# Substitutions in a nanobody directed at a Bacillota iron chaperone

A tryptophan on a short loop between two strands is the landmark of the site examined here. The target is an iron chaperone from Bacillota, possibly one domain of it, and the binder is a 120-residue nanobody (VHH). All structures and outcomes are computed, and every statement about binding rests on a predicted score for the interface, not on measurement.

Target sequence: METLEEFLVKMDNPDHRSRTREVLEWTEAAFPELEARIAWNQPVFTHHGTFIIGFSTSKKHLAAAPEPAGIDRFAGEITEAGYDYTKQLIRIPWGTPVDFSLLKKIIQFNIEDKADCETFWRK

Starting nanobody: QVQLQESGGGLVQPGGSLRLSCAASGLRISDSDASWYRQAPGKERELVATTEYIGSTIQYADSVKGRFTISRDNAKNTVSLQMNSLKPEDTAVYYCNLLYRNLDISNEYWGQGTQVTVSS

Predicted structure:
Amino acid sequence: METLEEFLVKMDNPDHRSRTREVLEWTEAAFPELEARIAWNQPVFTHHGTFIIGFSTSKKHLAAAPEPAGIDRFAGEITEAGYDYTKQLIRIPWGTPVDFSLLKKIIQFNIEDKADCETFWRK
Amino acid sequence: QVQLQESGGGLVQPGGSLRLSCAASGLRISDSDASWYRQAPGKERELVATTEYIGSTIQYADSVKGRFTISRDNAKNTVSLQMNSLKPEDTAVYYCNLLYRNLDISNEYWGQGTQVTVSS
């Protein structure tokens, strides 16, 4: 799997695929400085070689993975949006609207907080 | 089950060289960040060298730059540390570390350690 389109076409549920496409295309449009790639057969966005955000899917949710720091910083807002989270994942149920304002804040925080990061993951 | 086994430690005179090796089983090093740490008696464990899987970054502690080289052999599933121009302050137990991390998982593995002693 080499492209975001290859990831999307392998999704069986067309509503989940459409939601996921919307999120990925929004991410590219809102943050043109990010480079999209596939890692672990999952969409990943990087900035100057450092990880910013990735996405995965399950039967129940679209997950956003912004590193634990991105979750810790916005935990209150994640809960207010109706999402639960793990240490690594924000779980957006397929039946719940995507909060693009929240995603924008999280991605922008990671870009700024990792401006001098020379490693793929936060130290 | 993931297991890491270090080898290549021993007693060496100042100015000498050693090559440490870490053999991994149950996990591919090609999918992991690999690092060497060391711990001298009474001191905290410190990072010596790291080589990242995705970022291709190699980093060294300032105290070992120019003297130590970390490398991988994906075919043998090993990571090595070439240590040249050894000094008494390099005396420590050296530990291999692998970090397997993706979007969902962050798993860290440690070896048992190998003693390096630099003494006249």
């Amino acid at each position: 799997m080499e492209t975001l389109e290859e990831f999307l076409v392998k999704m069986d549920n067309p509503d989940h695929r459409s939601r996921t496409r919307e999120v990925l295309e929004w991410t590219e449009a809102a943050f043109p400085e990010l480079e999209a790639r596939i890692a672990w057969n999952q969409p990943v966005f990087t900035h100057h070689g450092t990880f910013i955000i990735g996405f995965s899917t399950s039967k129940k949710h679209l997950a956003a993975a912004p590193e634990p720091a991105g979750i810790d910083r916005f935990a209150g807002e994640i809960t207010e949006a109706g999402y639960d989270y793990t240490k690594q994942l924000i779980r957006i149920p397929w039946g719940t609207p995507v909060d693009f304002s929240l995603l924008k804040k999280i991605i922008q925080f990671n870009i700024e907080d990792k401006a001098d990061c020379e490693t793929f993951w936060r130290k | 089950q993931v297991q890491l086994q270090e080898s290549g430690g021993g007693l060496v005179q100042p100015g000498g060289s050693l090559r440490l090796s870490c053999a991994a089983s149950g996990l591919r090093i090609s999918d992991s960040d690999a690092s060497w740490y060391r711990q001298a008696p009474g001191k905290e464990r410190e990072l010596v060298a790291t080589t990242e899987y995705i970022g291709s970054t190699i980093q060294y502690a300032d105290s070992v730059k120019g003297r130590f080289t970390i490398s991988r052999d994906n075919a043998k599933n090993t990571v090595s540390l070439q240590m040249n121009s050894l000094k008494p302050e390099d005396t420590a137990v050296y530990y291999c570390n692998l970090l397997y991390r993706n979007l969902d998982i962050s798993n860290e593995y440690w070896g048992q350690g190998t003693q390096v002693t630099v003494s006249s």

Numbering runs sequentially along each chain and follows no antibody scheme. In the starting model, the binder's CDR2 lies against target Ala39, Trp40, Thr119 and Phe120, while CDR3 reaches Trp40, Glu67, Gln88, Leu89, Trp121 and several strand residues. All substitutions are in the binder. Each mutant is made from and compared with the parent, the best design at that point.

## 1. p.Asn102Tyr and p.Leu103Tyr

The mutant combining p.Asn102Tyr and p.Leu103Tyr in CDR3 is far inferior by the score. In the parent, Asn102 rests against target Trp40, and Leu103 nestles among target Trp40, Gln42, Phe51, Gly54, Phe55 and Ala65. Both also hydrogen-bond through their backbones to target Gln88. The mutant cannot be placed reliably on the target. Two aromatic rings may overfill this space, although their effects cannot be separated.

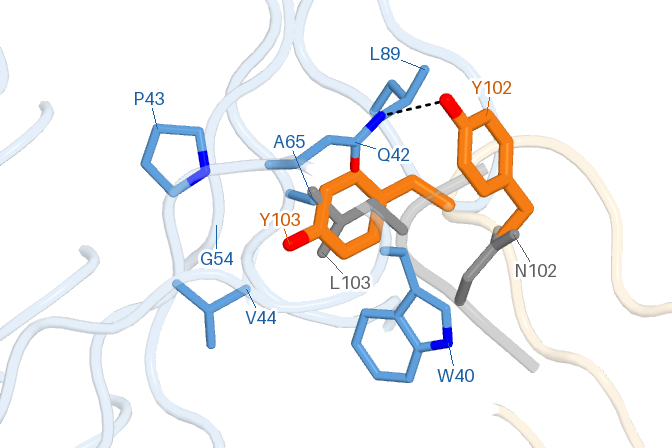
The p.Asn102Tyr and p.Leu103Tyr substitutions near target Trp40, Gln42, Gly54 and Ala65, with old side chains in gray, new ones in orange and target residues in blue. In every panel, a dashed line is a polar contact in that particular model; the text goes by what most predictions agree on, which may be fewer bonds.

## 2. p.Asp33Tyr

With p.Asp33Tyr in CDR1, the mutant is inferior to the parent. Asp33 only grazes target Trp121, whereas the tyrosine lies against both Phe120 and Trp121, and binder Tyr53 gains a hydrogen bond to target Trp40. These apparently favorable additions do not explain the decline. The aspartate is kept.

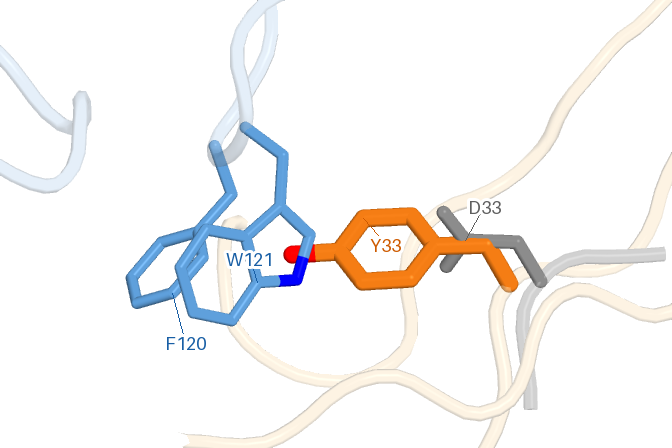
The p.Asp33Tyr substitution beside target Phe120 and Trp121.

## 3. p.Glu52Thr and p.Arg101Gly

Pairing p.Glu52Thr in CDR2 with p.Arg101Gly in CDR3 gives a far inferior score. The parent's Glu52 contacts target Thr119 and hydrogen-bonds to the backbone of Phe120. Its Arg101 forms a salt bridge with target Glu67 and leans on Trp121. No dependable binding mode emerges for the mutant. Threonine is shorter than glutamate and glycine has no side chain, so lost reach at either position could be responsible.

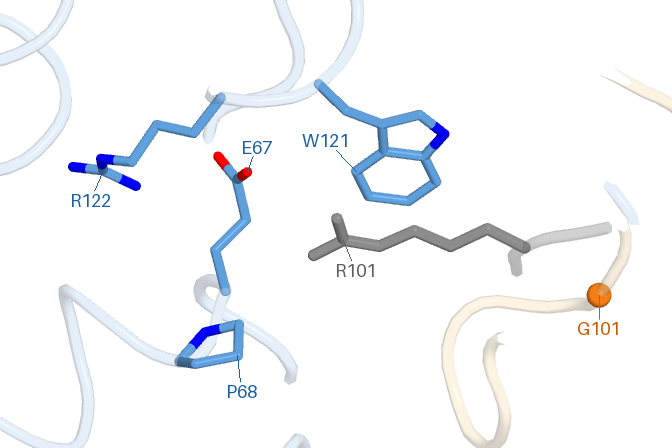
The p.Arg101Gly substitution, overlaid on the parent's pose, with target Glu67, Pro68 and Trp121.

## 4. p.Leu103Ser and p.Ile105Tyr

The CDR3 substitutions p.Leu103Ser and p.Ile105Tyr together leave the mutant far inferior, with an uncertain position on the target. A small, polar serine would poorly fill the largely hydrophobic pocket that Leu103 occupies, while Ile105 merely brushes target Gln88. Loss of the leucine is the likelier cause, but the tyrosine may contribute.

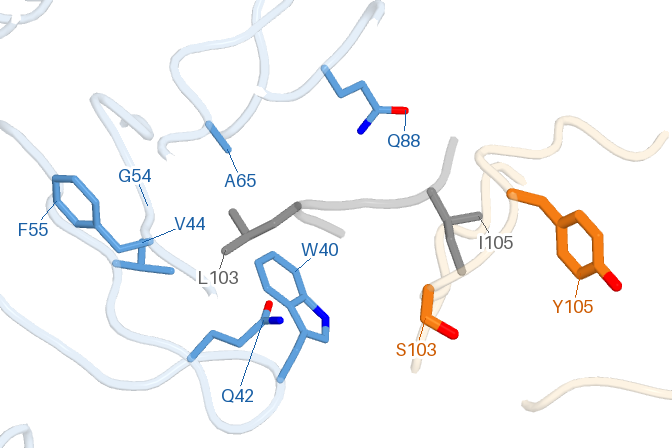
The p.Leu103Ser and p.Ile105Tyr substitutions, overlaid on the parent's pose, with target Trp40, Gln42, Phe55 and Gln88.

## 5. p.Ile54Asp

On its own, p.Ile54Asp in CDR2 is far inferior by the score. Binder Ile54 sits against target Ala39, Trp40 and Phe120, and the aspartate mutant has no well-defined complex. The likely reason is that a carboxylate must shed water to enter this nonpolar patch and gains little in return.

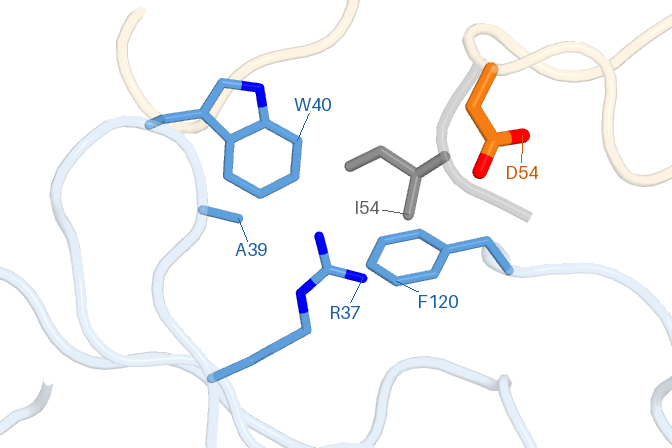
The p.Ile54Asp substitution, overlaid on the parent's pose, with target Arg37, Ala39, Trp40 and Phe120.

## 6. p.Ser106Ala

The CDR3 mutant p.Ser106Ala scores about level with the parent, which stays in place. Ser106 makes a backbone hydrogen bond to target Gln88, whereas alanine only skims that residue. The backbone bonds from binder Asn102 and Leu103 to Gln88 also disappear, and binder Ile54 gains contact with target Arg37. The bonds to Gln88 thus seem dispensable, or their loss is offset.

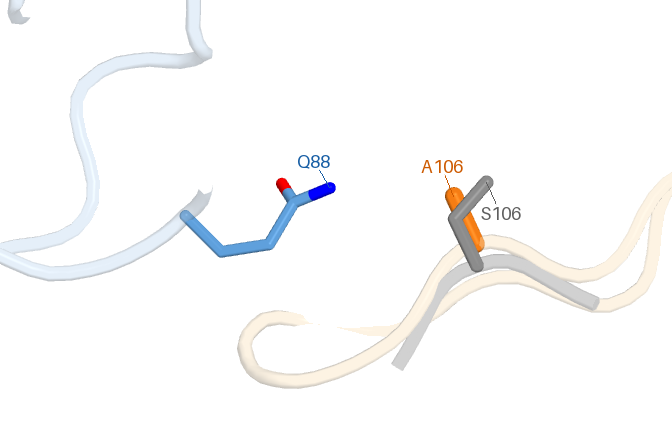
The p.Ser106Ala substitution next to target Gln88.

## 7. p.Ile54Arg

Introducing p.Ile54Arg makes the design far inferior. The isoleucine's packing against target Ala39, Trp40 and Phe120 gives way to an unresolved binding mode. Arginine is long and would bring a positive charge close to target Arg37. Taken with the aspartate mutant, this suggests that the patch accepts neither charge.

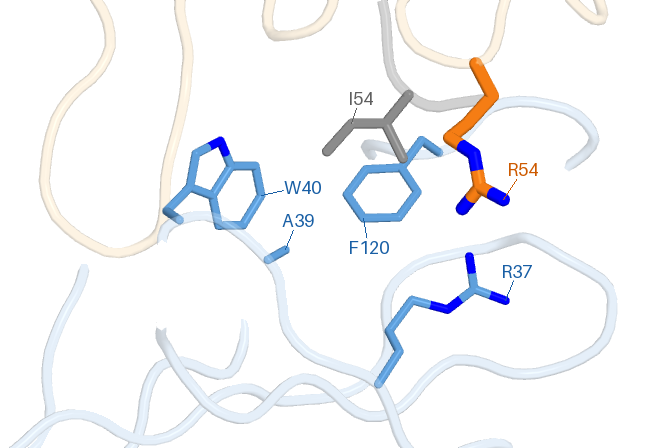
The p.Ile54Arg substitution among target Arg37, Ala39, Trp40 and Phe120.

## 8. p.Ile54Val and p.Arg101Ala

A mutant carrying p.Ile54Val and p.Arg101Ala proves far inferior by the score, and its placement is unreliable. Valine preserves the branched, nonpolar character that faces target Trp40 and Phe120. Alanine, in contrast, can neither pair with target Glu67 nor cover Trp121 as arginine does. Chemistry points to position 101, though this pair alone cannot establish that.

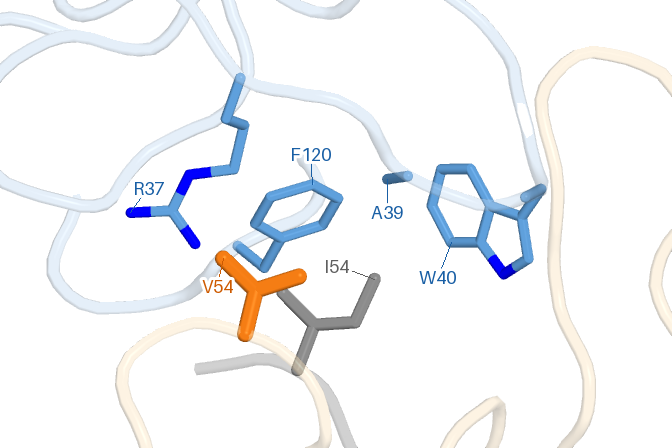
The p.Ile54Val substitution with target Arg37, Ala39, Trp40 and Phe120.

## 9. p.Arg101Ser and p.Ser106Ile

When p.Arg101Ser accompanies p.Ser106Ile, the score is far inferior to the parent's. No credible complex is obtained. Serine lacks the length and charge to replace the arginine's salt bridge with target Glu67, and isoleucine adds bulk where Ser106 meets target Gln88. Either change could contribute.

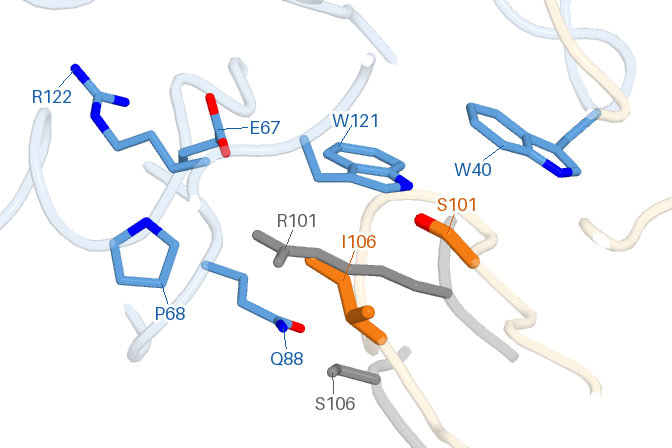
The p.Arg101Ser and p.Ser106Ile substitutions with target Glu67, Gln88 and Trp121.

## 10. p.Ser106Glu

The single substitution p.Ser106Glu is inferior by the score. As with alanine, contact with target Gln88 becomes marginal, the backbone bonds from binder residues 102, 103 and 106 are lost, and binder Ile54 meets target Arg37. Because the alanine mutant holds level with the same changes, these contacts do not account for the drop. Glutamate's size or charge may be the cost.

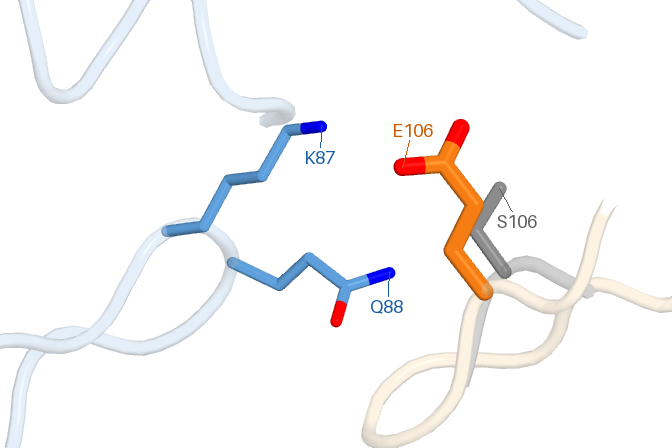
The p.Ser106Glu substitution near target Lys87 and Gln88.

## 11. p.Arg101Val

For p.Arg101Val, the result is a far inferior score. The arginine's salt bridge to target Glu67 and its packing on Trp121 have no counterpart in the mutant, which finds no trustworthy orientation. This substitution isolates position 101, and it suggests that a short hydrophobic group cannot stand in for a long, positively charged one.

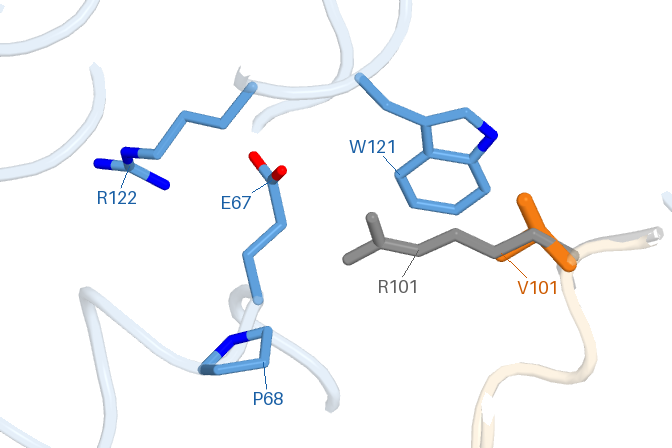
The p.Arg101Val substitution, overlaid on the parent's pose, with target Glu67, Pro68 and Trp121.

## 12. p.Gly55Ser and p.Asp104Ala

Together, p.Gly55Ser in CDR2 and p.Asp104Ala in CDR3 are superior by the score, and this mutant becomes the parent. Binder Gly55 grazes target Phe120, while the serine makes no consistent contact. Asp104 presses against target Leu89, while the alanine only brushes Gln88 and Leu89. Elsewhere, binder Asp33 gains a salt bridge with target Lys123, and Ser106 loses its bond to Gln88. Removing a charge from beside a leucine may help, as may the new salt bridge, but neither substitution can be credited alone.

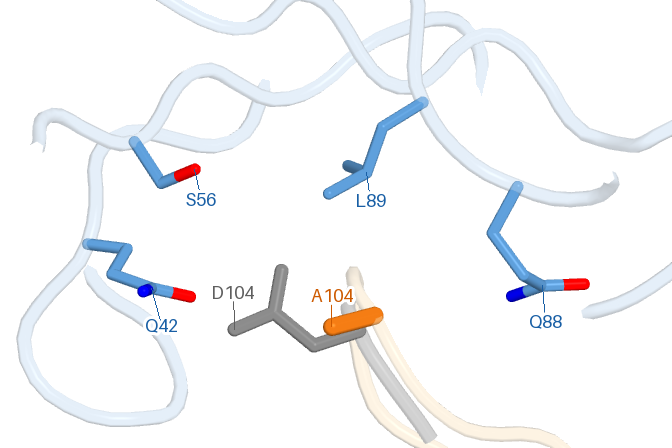
The p.Asp104Ala substitution with target Gln42, Ser56, Gln88 and Leu89.

## 13. p.Ile54Val and p.Gln59Trp

Adding p.Ile54Val and p.Gln59Trp, both in CDR2, yields a superior mutant, and both are carried forward. Val54 keeps the isoleucine's contacts with target Trp40 and Phe120 but not with Ala39. Gln59 lies only loosely against target Glu118 and Thr119 in this parent, whereas tryptophan hydrogen-bonds to Glu118, presumably through its indole NH. That bond is a plausible source of the gain, though it is not tested separately. Valine is evidently tolerated, which points further to p.Arg101Ala as the problem in mutant 8.

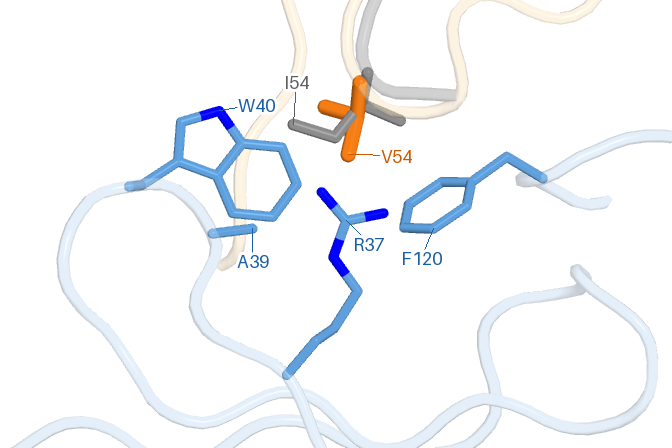
The p.Ile54Val substitution facing target Arg37, Ala39, Trp40 and Phe120.

## 14. p.Glu52Gly and p.Arg101Thr

The combination of p.Glu52Gly and p.Arg101Thr is far inferior to the updated parent. There, Glu52 contacts target Thr119 and Phe120 and bonds to the Phe120 backbone, while Arg101 still engages target Glu67 and Trp121. Neither replacement has the same reach or charge, and the modelled complex is unreliable. Since changing Arg101 alone can have this effect, the importance of Glu52 remains open.

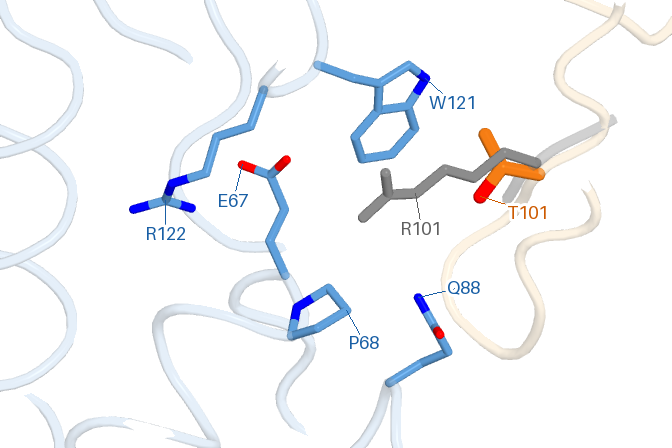
The p.Arg101Thr substitution with target Glu67, Pro68 and Trp121.

## 15. p.Tyr53Leu

With p.Tyr53Leu in CDR2, the mutant is superior by the score and replaces the parent. Tyr53 makes only glancing contact with target Trp40, and leucine has no persistent contact with the target. The contacts therefore do not explain the improvement. The smaller side chain might let neighboring binder residues Glu52 and Val54 settle more favorably, but this is conjecture.

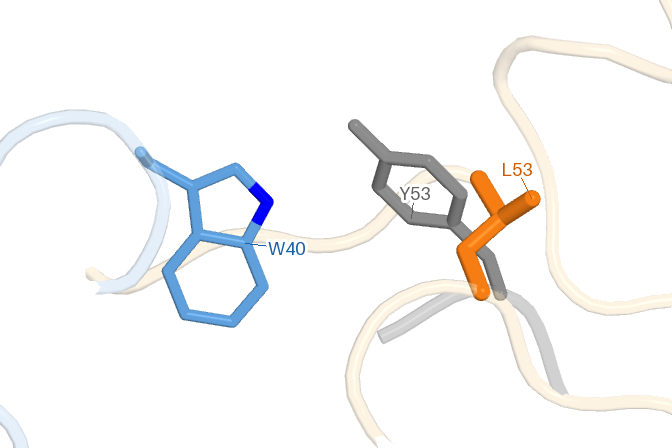
The p.Tyr53Leu substitution near target Trp40.

## 16. p.Arg101Ala

Tested alone, p.Arg101Ala scores as far inferior. Without the arginine that pairs with target Glu67 and rests on Trp121, the nanobody has no convincing placement. The result matches the valine mutant and indicates that the improvements in the parent do not relieve its dependence on Arg101.

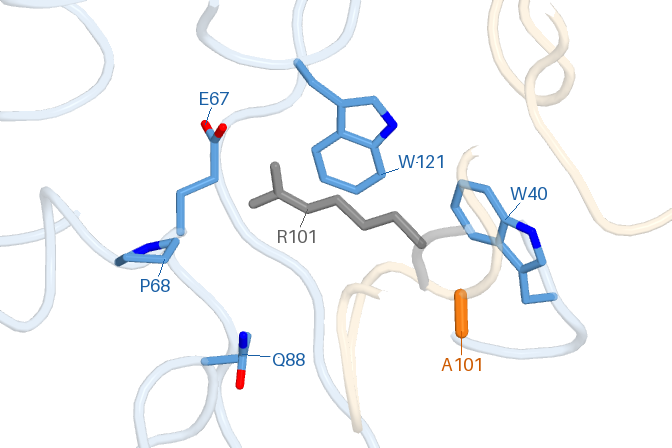
The p.Arg101Ala substitution with target Trp40, Glu67, Pro68 and Trp121.

## 17. p.Asn102His and p.Leu103Gly

Substituting p.Asn102His and p.Leu103Gly in CDR3 produces a far inferior mutant whose binding mode is undetermined. Histidine puts a larger group where Asn102 meets target Trp40. Glycine would vacate the pocket that Leu103 fills among target Trp40, Gln42, Phe51, Gly54, Phe55 and Ala65, and would make the loop more flexible. The empty pocket is a likely cause, although the histidine cannot be excluded.

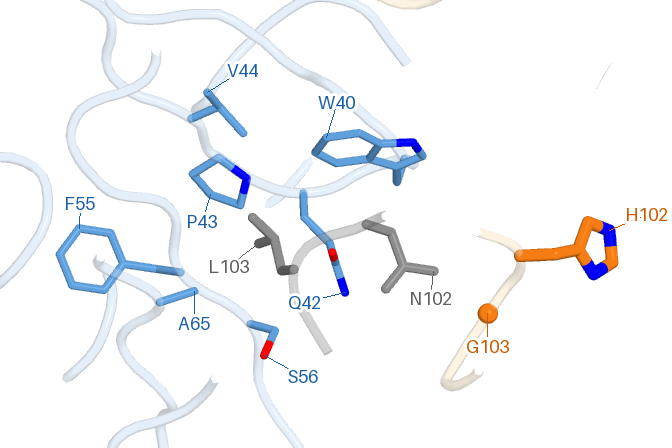
The p.Asn102His and p.Leu103Gly substitutions, overlaid on the parent's pose, with target Trp40, Gln42, Phe55 and Ala65.

## The best design

Mutant 15 is the best overall and is far superior to the starting nanobody by the score. It carries p.Tyr53Leu, p.Ile54Val, p.Gly55Ser, p.Gln59Trp and p.Asp104Ala.

Final nanobody: QVQLQESGGGLVQPGGSLRLSCAASGLRISDSDASWYRQAPGKERELVATTELVSSTIWYADSVKGRFTISRDNAKNTVSLQMNSLKPEDTAVYYCNLLYRNLAISNEYWGQGTQVTVSS

Its interface is predicted with confidence and retains the side-chain contacts of Glu52, Arg101, Asn102 and Leu103. In this model, Val54 touches target Ala39, Trp40 and Phe120 and hydrogen-bonds through its backbone to Arg37. Ser55 lies against target Phe120, Trp59 engages target Glu118 and Thr119, and framework Leu47 contacts target Lys123.

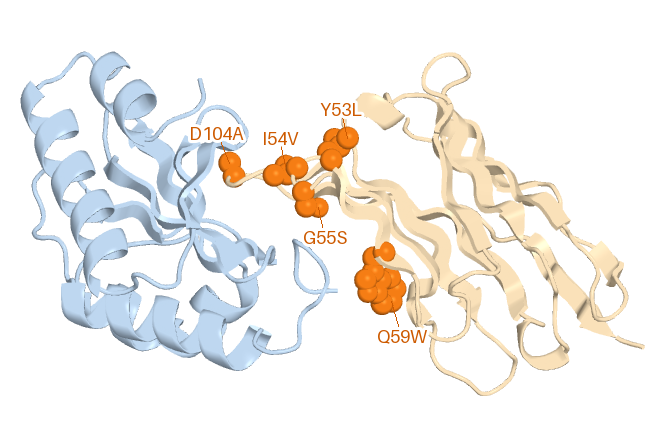
The whole final complex, with the target in pale blue, the binder in pale orange and the side chains that differ from the start as orange spheres.

## What the target wants from a binder

The predictions favor an interface carried by binder positions 101, 54 and 103. The evidence is firmest for arginine at 101, long enough to pair with target Glu67 and lie on Trp121, and for a branched nonpolar residue at 54, against target Trp40 and Phe120. Leucine at 103 appears to suit the pocket between target Trp40 and the adjacent strands, although it is never changed alone.

Around this core, the predictions support keeping Glu52 for the target Phe120 backbone and Asn102 beside target Trp40, neither tested in isolation. Leucine is preferred to tyrosine at 53, while Trp59, Ser55 and Ala104 are favored as parts of paired substitutions. Hydrogen bonds to target Gln88 appear optional.

The changes to avoid, on these predictions, are shortening Arg101, placing a charge at 54, and introducing tyrosine at 33 or glutamate at 106. Replacing Leu103 with a much smaller or an aromatic residue also looks unfavorable. Additional contacts do not by themselves improve predicted binding.